The target was the peptidase M20 dimerisation domain-containing protein from an Asgard group archaeon.

Target sequence: MKAIEFFNNTRKECLDDLFDFIRIPSVTRDRNAVKDAADWLMNRLKETADYAELLDTLGNPVILAKWDPQNDNNIHQKVPCILFYGHYDVQPPEPLDKWISPPFEPEIRDGRIYARGVGDNKGQLFANLRAIECIHQSNELGVRVIFVFDGEEELGSPNLEKALEKKSDLFKDVDLVLQKEKGIQ

Starting minibinder: MENEFDESFSEYAKFIIKLIVFYNRNKKEFKEFLEELFEEDDDDDGEVYKIDFDDFNIYIYVVK

Predicted complex (target, then binder):
């Protein structure tokens, strides 16, 4: 599988980029930091996505992105579609004295990455994004992929549904939804 | 640096690569693949697969 070979050959660059993302202290109520993380993600998405849009809300922005399949499909068959949900906002790091290393300075210890957001949800979000980038670079994408990046998950996502309703046509053919935590669909 | 890269991150990213590439073939084959490997939660009208990683869980919802 060429995408896995590409991932393995670019692990150093991937780690560096993940650390840049983690260093942005996108605590949910810090709107400037959240906007910086959203802008970082938008710049990244525009490198490979066929569609990327930052949706303003009454709170933090929602990001949508789509990759269409790279192979010709039978036009009489429905294109399979996978949706990935993630959030780029993080919990506040306080109390700071419980951290061995600064919460927004990622550090590898015992083969693990330690920083706020690595486990919820920037790490998984970026891993999903890196996966699609590797597949796209290797010309192996045979399905549609949609990303929904939420900036308010730690507040219960109060503006997400309304933002997505404006783009309901994007979601009409979704077959699978992948997310970190179990939720009501 | 090579040995310091988080194995959990790499394992997850490679799993997602395989999932996206494999799904392209057939929904039935993909569903059978998931059922062989992971727990299925059939408590509602949707199908949900839970995949356990060391530090977190991933849920895959099949839209009907």
């Amino acid at each position: 599988m060429k995408a896995i070979e590409f991932f393995n050959n670019t692990r150093k660059e991937c780690l560096d980029d993940l650390f840049d993302f983690i260093r942005i202290p996108s605590v949910t109520r810090d709107r400037n930091a959240v906007k910086d993380a959203a802008d970082w993600l938008m710049n990244r998405l525009k490198e490979t996505a066929d569609y990327a849009e930052l949706l303003d809300t009454l709170g933090n922005p929602v990001i949508l992105a789509k990759w269409d399949p790279q192979n010709d499909n039978n036009i009489h068959q429905k294109v399979p579609c996978i949706l990935f949900y993630g959030h780029y906002d993080v919990q506040p790091p306080e109390p700071l004295d419980k951290w061995i290393s600064p919460p927004f300075e990622p550090e590898i210890r015992d083969g693990r990455i330690y920083a706020r957001g690595v486990g919820d949800n920037k790490g998984q979000l970026f891993a999903n994004l890196r996966a699609i980038e590797c597949i796209h670079q290797s010309n192996e994408l045979g399905v549609r992929v949609i990303f929904v990046f939420d900036g308010e998950e730690e507040l219960g996502s109060p503006n997400l549904e309304k933002a997505l309703e404006k783009k309901s046509d994007l979601f009409k053919d979704v077959d699978l939804v992948l997310q970190k935590e179990k939720g009501i669909q | 640096m090579e040995n310091e890269f988080d194995e959990s991150f790499s394992e997850y990213a490679k799993f997602i690569i395989k999932l996206i590439v494999f799904y392209n073939r057939n929904k039935k084959e993909f569903k059978e693949f998931l059922e062989e490997l992971f727990e299925e939660d059939d408590d509602d009208d949707g199908e949900v697969y839970k995949i356990d990683f060391d530090d977190f869980n991933i849920y895959i919802y099949v839209v009907k």

All structures and binding outcomes described here were computed, and none was measured.

The first trial introduced F9T/A13R/K18Y into the binder's first helix. Phe9 had lain against target Phe7, Cys14, Leu18, Phe126 and Ala127, Ala13 against target Phe7, and Lys18 against target Met1 and Ile4. The predicted interface was far poorer than that of the parent, the best design so far. No reliable pose emerged. Removing a ring and adding a bulky charge on this nonpolar surface were both plausible causes.

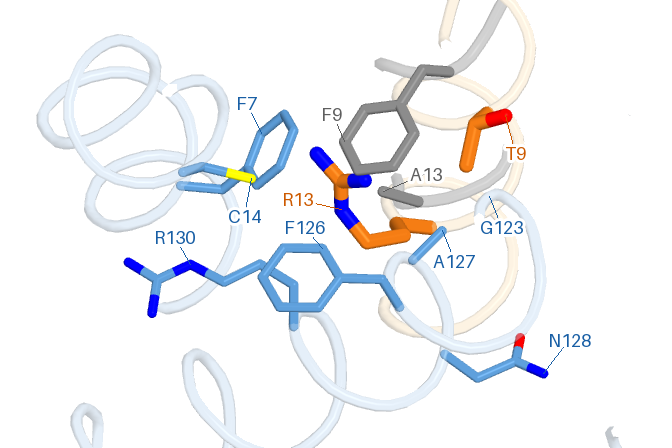
F9T and A13R near target Phe7, Phe126 and Ala127, overlaid on the parent's pose, with old side chains gray, new ones orange and target residues blue. The close-ups each come from a single predicted structure, whose polar contacts are dashed; the description keeps to bonds found in a majority of the models.

The second trial made Y23N/F56E/V63R. Tyr23 had rested on target Pro80, Ile82, Asp175 and Leu176, and Phe56 on target Gln124, while Val63 paired backbones with target Asp175. Modelled binding showed a loss relative to the parent. The pose shifted, Asn23 and Glu56 only grazed the target, and Arg63 bonded to the backbone of target Lys180 instead. Polar replacements apparently could not hold the original arrangement.

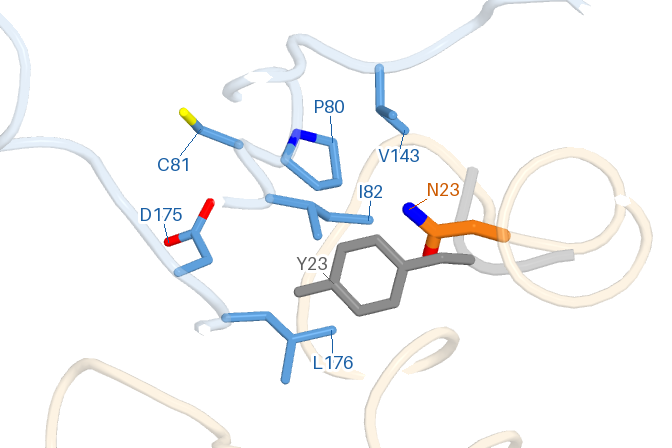
Y23N with target Pro80, Ile82, Val143 and Leu176.

The third trial tested V63I alone, where the binder's last strand ended beside target Val174 and Asp175. The predicted verdict was steady binding, and the parent stayed. Isoleucine kept the backbone bond and also reached target Val177, without evident benefit.

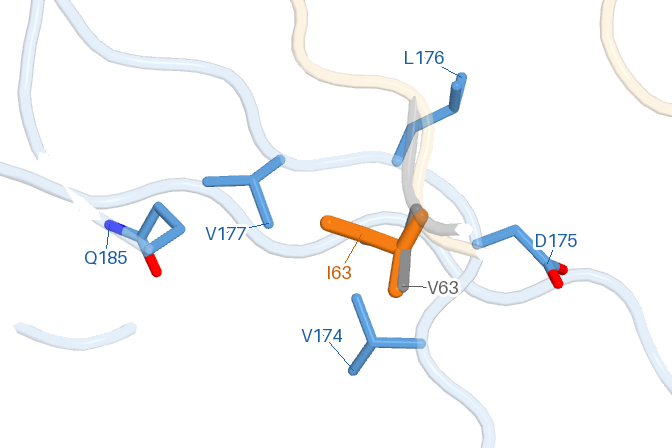
V63I with target Val174, Asp175 and Val177.

The fourth trial made I16K, at a helix position that had touched target Phe84 and Ala131. Predicted binding after this mutation was much weaker, and the binder could not be placed with confidence. Lysine probably brought a charge into a hydrophobic site with nothing to compensate it.

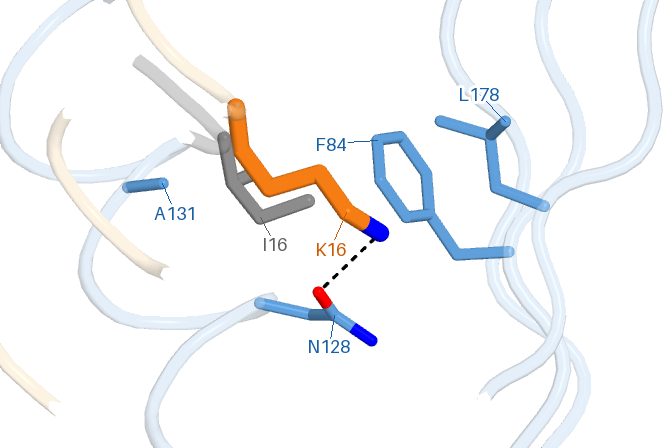
I16K with target Phe84, Ala131 and Leu178.

The fifth trial made E4I in the binder's first strand, where Glu4 had only brushed target Ile108 and Gly111. The binder with E4I was predicted to outbind the parent, and replaced it. Ile4 paired backbones with target Ile113 and packed against target Val118. Nearby, binder Glu2 gained a backbone bond to target Ala115, and binder Met1 reached target Lys98 and Trp99. A β-branched, nonpolar residue favors strands, and probably helped the whole N-terminus settle onto the target.

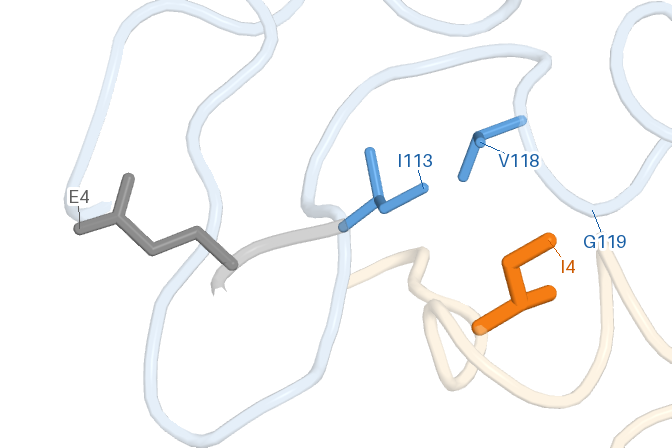
E4I with target Ile113 and Val118, the old binder overlaid on the new pose.

The sixth trial, M1G, removed the side chain lying on target Lys98 and Trp99. The variant was predicted to be on par with the parent, which was retained. Glycine made only glancing contact, suggesting that this terminal packing contributed little.

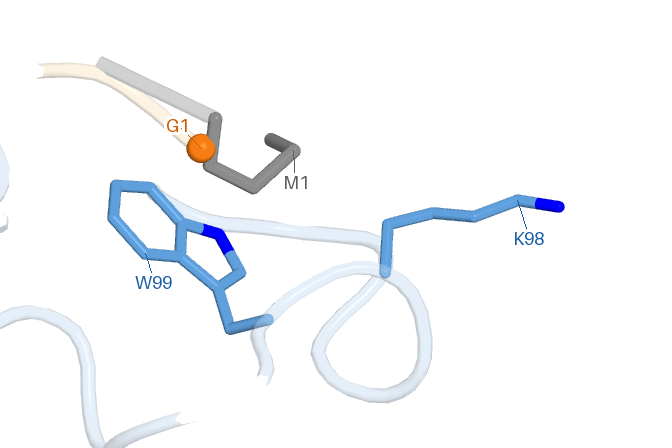
M1G with target Lys98 and Trp99.

The seventh trial made F9Y/I17Y/F56H. Phe9 had sat among target Cys14, Leu18, Phe126 and their neighbors, Ile17 among target Ala3, Ile4, Ala131 and Ile135, and Phe56 on target Gln124. The computed interface was far worse than the parent's, with no dependable pose. The tyrosines may have crowded these nonpolar sites or buried unpaired hydroxyls.

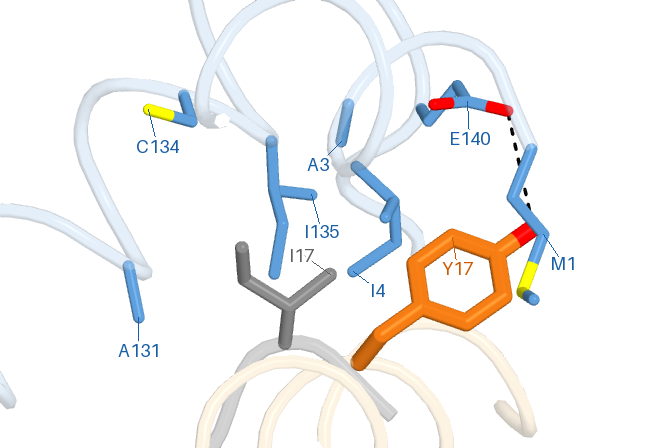
I17Y with target Ala3, Ile4, Ala131 and Ile135.

The eighth trial made N24Q/Y59E/V63I. Asn24 had touched target Gly142 and Val143. Tyr59 had paired with target Gln179 and covered target residues 180 to 182, and Val63 lay by target Asp175. Modelled binding showed a gain, and all three mutations were carried forward. The longer Gln24 hydrogen-bonded to the backbone of target Glu140 and Gly142. Glu59 kept the strand pairing, though close to the like charge of target Glu181. Since V63I had been neutral earlier, the new loop bonds offered a plausible but unproven explanation.

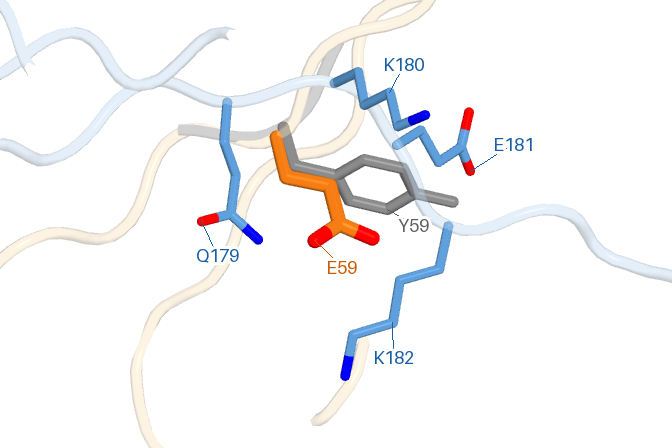
Y59E with target Gln179, Lys180, Glu181 and Lys182.

The ninth trial made N3D/F9L/K14M/I17L. Asn3 had hydrogen-bonded to target Arg112 and Lys14 to target Asn8, while Phe9 and Ile17 occupied their nonpolar sites. By prediction, binding worsened. Asp3 formed a salt bridge with target Arg112, but Met14 lost the hydrogen bond, Leu17 traded target Ala131 for Phe7, and Leu9 retained only target Gly123. The lost packing likely outweighed the new ion pair.

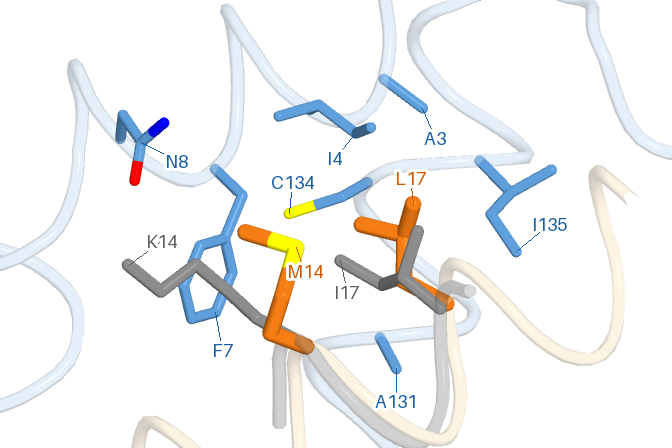
I17L and K14M with target Ile4, Phe7, Asn8 and Ile135.

The tenth trial made E2F/A13W/I16Y. Glu2 had formed a salt bridge with target Arg116 and hydrogen bonds to the backbone of the target's loop from Gly117 to Asp120. Ala13 had faced target Phe7 and Ala127, and Ile16 target Phe84 and Ala131. Expected binding after these mutations was far weaker, and no pose was credible. Phenylalanine could not reproduce the carboxylate's bonds, and the larger rings probably did not fit between the helices.

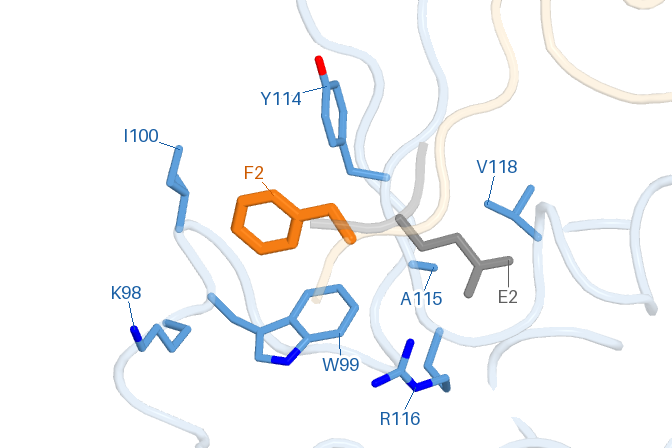
E2F with target Trp99, Ala115, Arg116 and Val118.

The eleventh trial made K18I/L19M/K27F/I60W. Lys18 had touched target Ile4, and Lys27 target Pro80. Ile60 had rested on target Leu178, which Leu19 only skimmed. This binder was predicted to underperform the parent. Ile18 added target Met1, Met19 made no lasting contact and Phe27 stayed on target Pro80. Trp60 extended to target Leu176, while binder Ile20 lost target Ile82. Extra bulk may have disturbed the packing, though the contacts gave no clear cause.

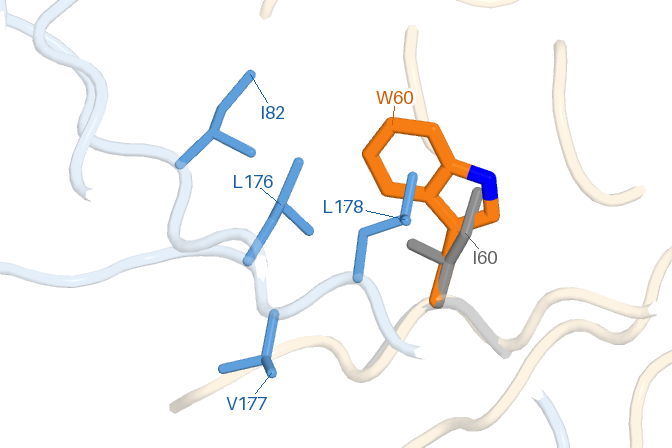
I60W with target Ile82, Leu176 and Leu178.

The twelfth trial made S10F, at a helix serine that touched target Phe7 and hydrogen-bonded to target Arg11. The variant was expected to bind about as well as the parent, and was not kept. The ring reached target Leu15, but the serine's bond disappeared, as did those from binder Tyr12 to target Gln124 and binder Lys14 to target Asn8. Gains and losses seemed to cancel.

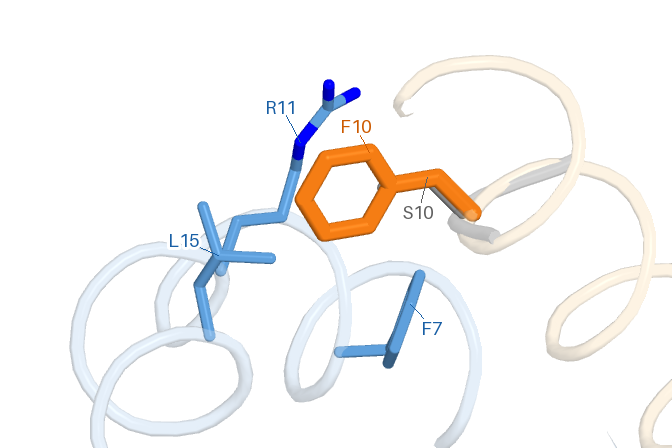
S10F with target Phe7, Arg11 and Leu15.

The thirteenth trial made N3S/F5D/F53Y/Y61I. Asn3 and Phe5 had both contacted target Arg112, and Phe53 had no stable target partner. Tyr61 had paired with target Val177 and touched target Gln179. The predicted interface was better than the parent's, and the variant became the new parent. Ser3 bonded to target Arg112 through both backbone and side chain, Asp5 and Tyr53 made little or no contact, and Ile61 kept the pairing. Binder Asp55 regained a salt bridge to target Arg112, and binder Glu59 bonded to target Gln179, easing its repulsion with target Glu181. Better polar pairing probably helped, but no single mutation could be credited.

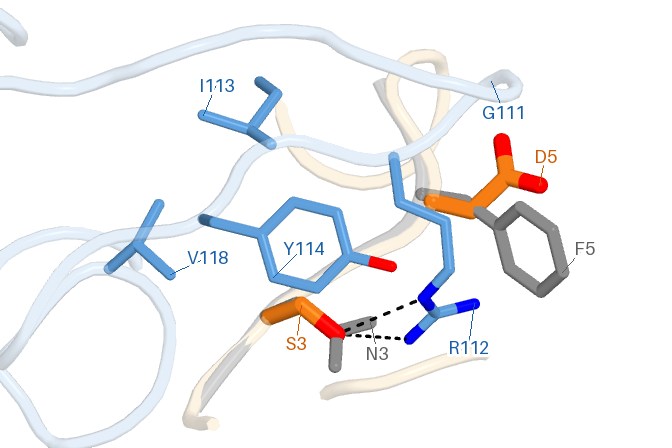
N3S and F5D with target Gly111, Arg112 and Tyr114.

The fourteenth trial made I60F/I61Q/V62H along the last strand, at residues that had packed on target Leu178, Val177 and Leu176, respectively. The computed result was a loss in binding. Phe60 and His62 both touched target Leu176, but binder Phe30 no longer did, and Gln61 kept only its backbone bond. Replacing three β-branched residues may have loosened the strand and its packing.

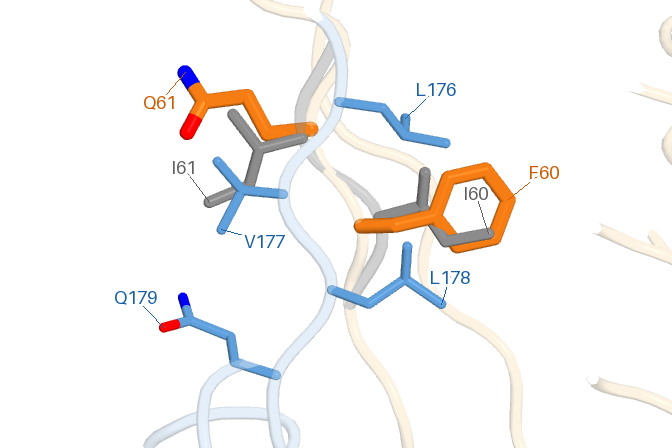
I61Q and I60F with target Leu176, Val177 and Leu178.

The fifteenth trial made S10W/Y23K/I60W/V62K. Ser10 had adjoined target Phe7 and Arg11, and Tyr23 had covered target Pro80, Ile82, Val143 and Leu176. Ile60 and Val62 lay on target Leu178 and Leu176. The modelled verdict was a severe worsening of binding. Both tryptophans widened their contacts, but Lys23 lost hold of the target and Lys62 sat against target Leu176. An exposed hydrophobic patch and a poorly placed charge were likely contributors.

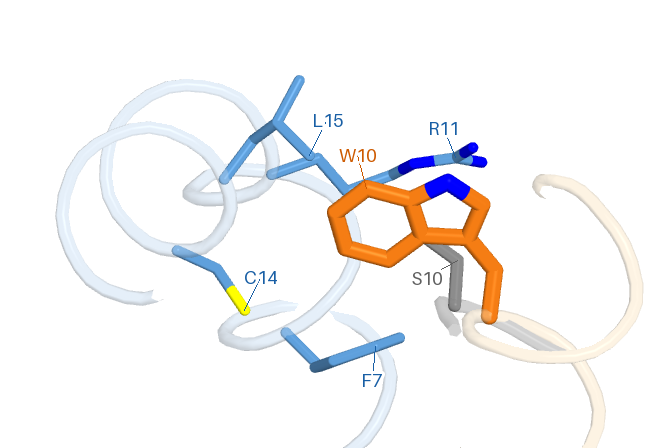
S10W with target Phe7, Arg11, Cys14 and Leu15.

The sixteenth trial made F9V/Y23V/K27Y/E59W. Phe9 and Tyr23 had filled their nonpolar patches, Lys27 had touched target Pro80, and Glu59 had bonded to target Gln179. Predicted binding afterward was weaker. Val9 lost target Cys14 and Phe126, and Val23 lost target Val143. Tyr27 and Trp59 spread over more surface, but binder Asn57 lost its backbone bond to target Glu181. Added rings apparently did not compensate for those removed.

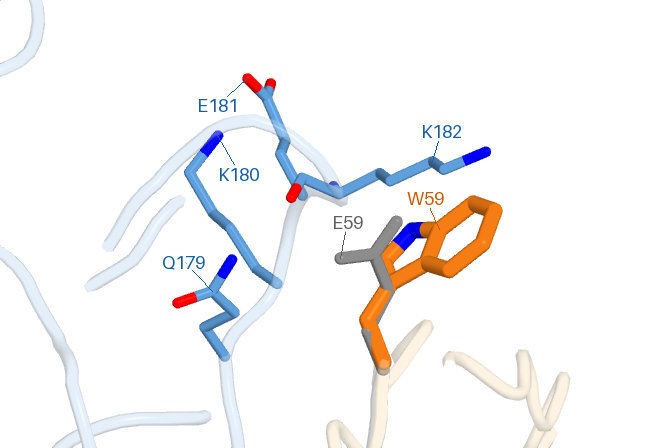
E59W with target Gln179, Glu181 and Lys182.

The best design overall came from the thirteenth trial. It carried N3S/E4I/F5D/N24Q/F53Y/Y59E/Y61I/V63I and was predicted, with a confident interface, to bind far better than the starting design.

Final sequence: MESIDDESFSEYAKFIIKLIVFYQRNKKEFKEFLEELFEEDDDDDGEVYKIDYDDFNIEIIVIK

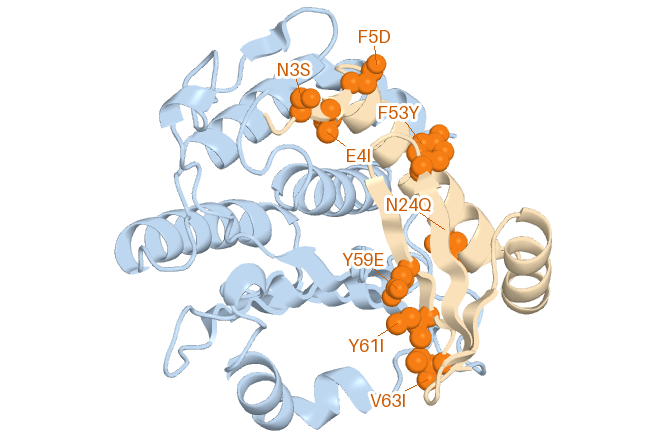
The final complex, with the target pale blue, the binder pale orange and side chains that differ from the start as orange spheres.

Taken together, the predictions favored a nonpolar helix face supported by two paired strands. On the binder's helix, they favored phenylalanine at 9, alanine at 13, isoleucine at 16 and 17, and tyrosine at 23. Lysine at 16 was strongly disfavored by itself, whereas the evidence at the other positions came from combined mutations.

At the binder's N-terminus, the predictions favored isoleucine at 4, paired with target Ile113. The best design also placed Glu2 against the target's Arg116 loop, Ser3 at target Arg112 and, after the helix, Gln24 at the backbone of target Glu140 and Gly142. Along the target strand from Asp175 to Glu181, the predictions favored intact backbone pairing, with isoleucine or valine at binder positions 60 to 63. Positions 1 and 10 appeared tolerant. The changes to avoid were charges on the nonpolar face, smaller residues at 9 or 23, and large rings at 13, 16, 17 or 60, since broader contact alone did not ensure better predicted binding.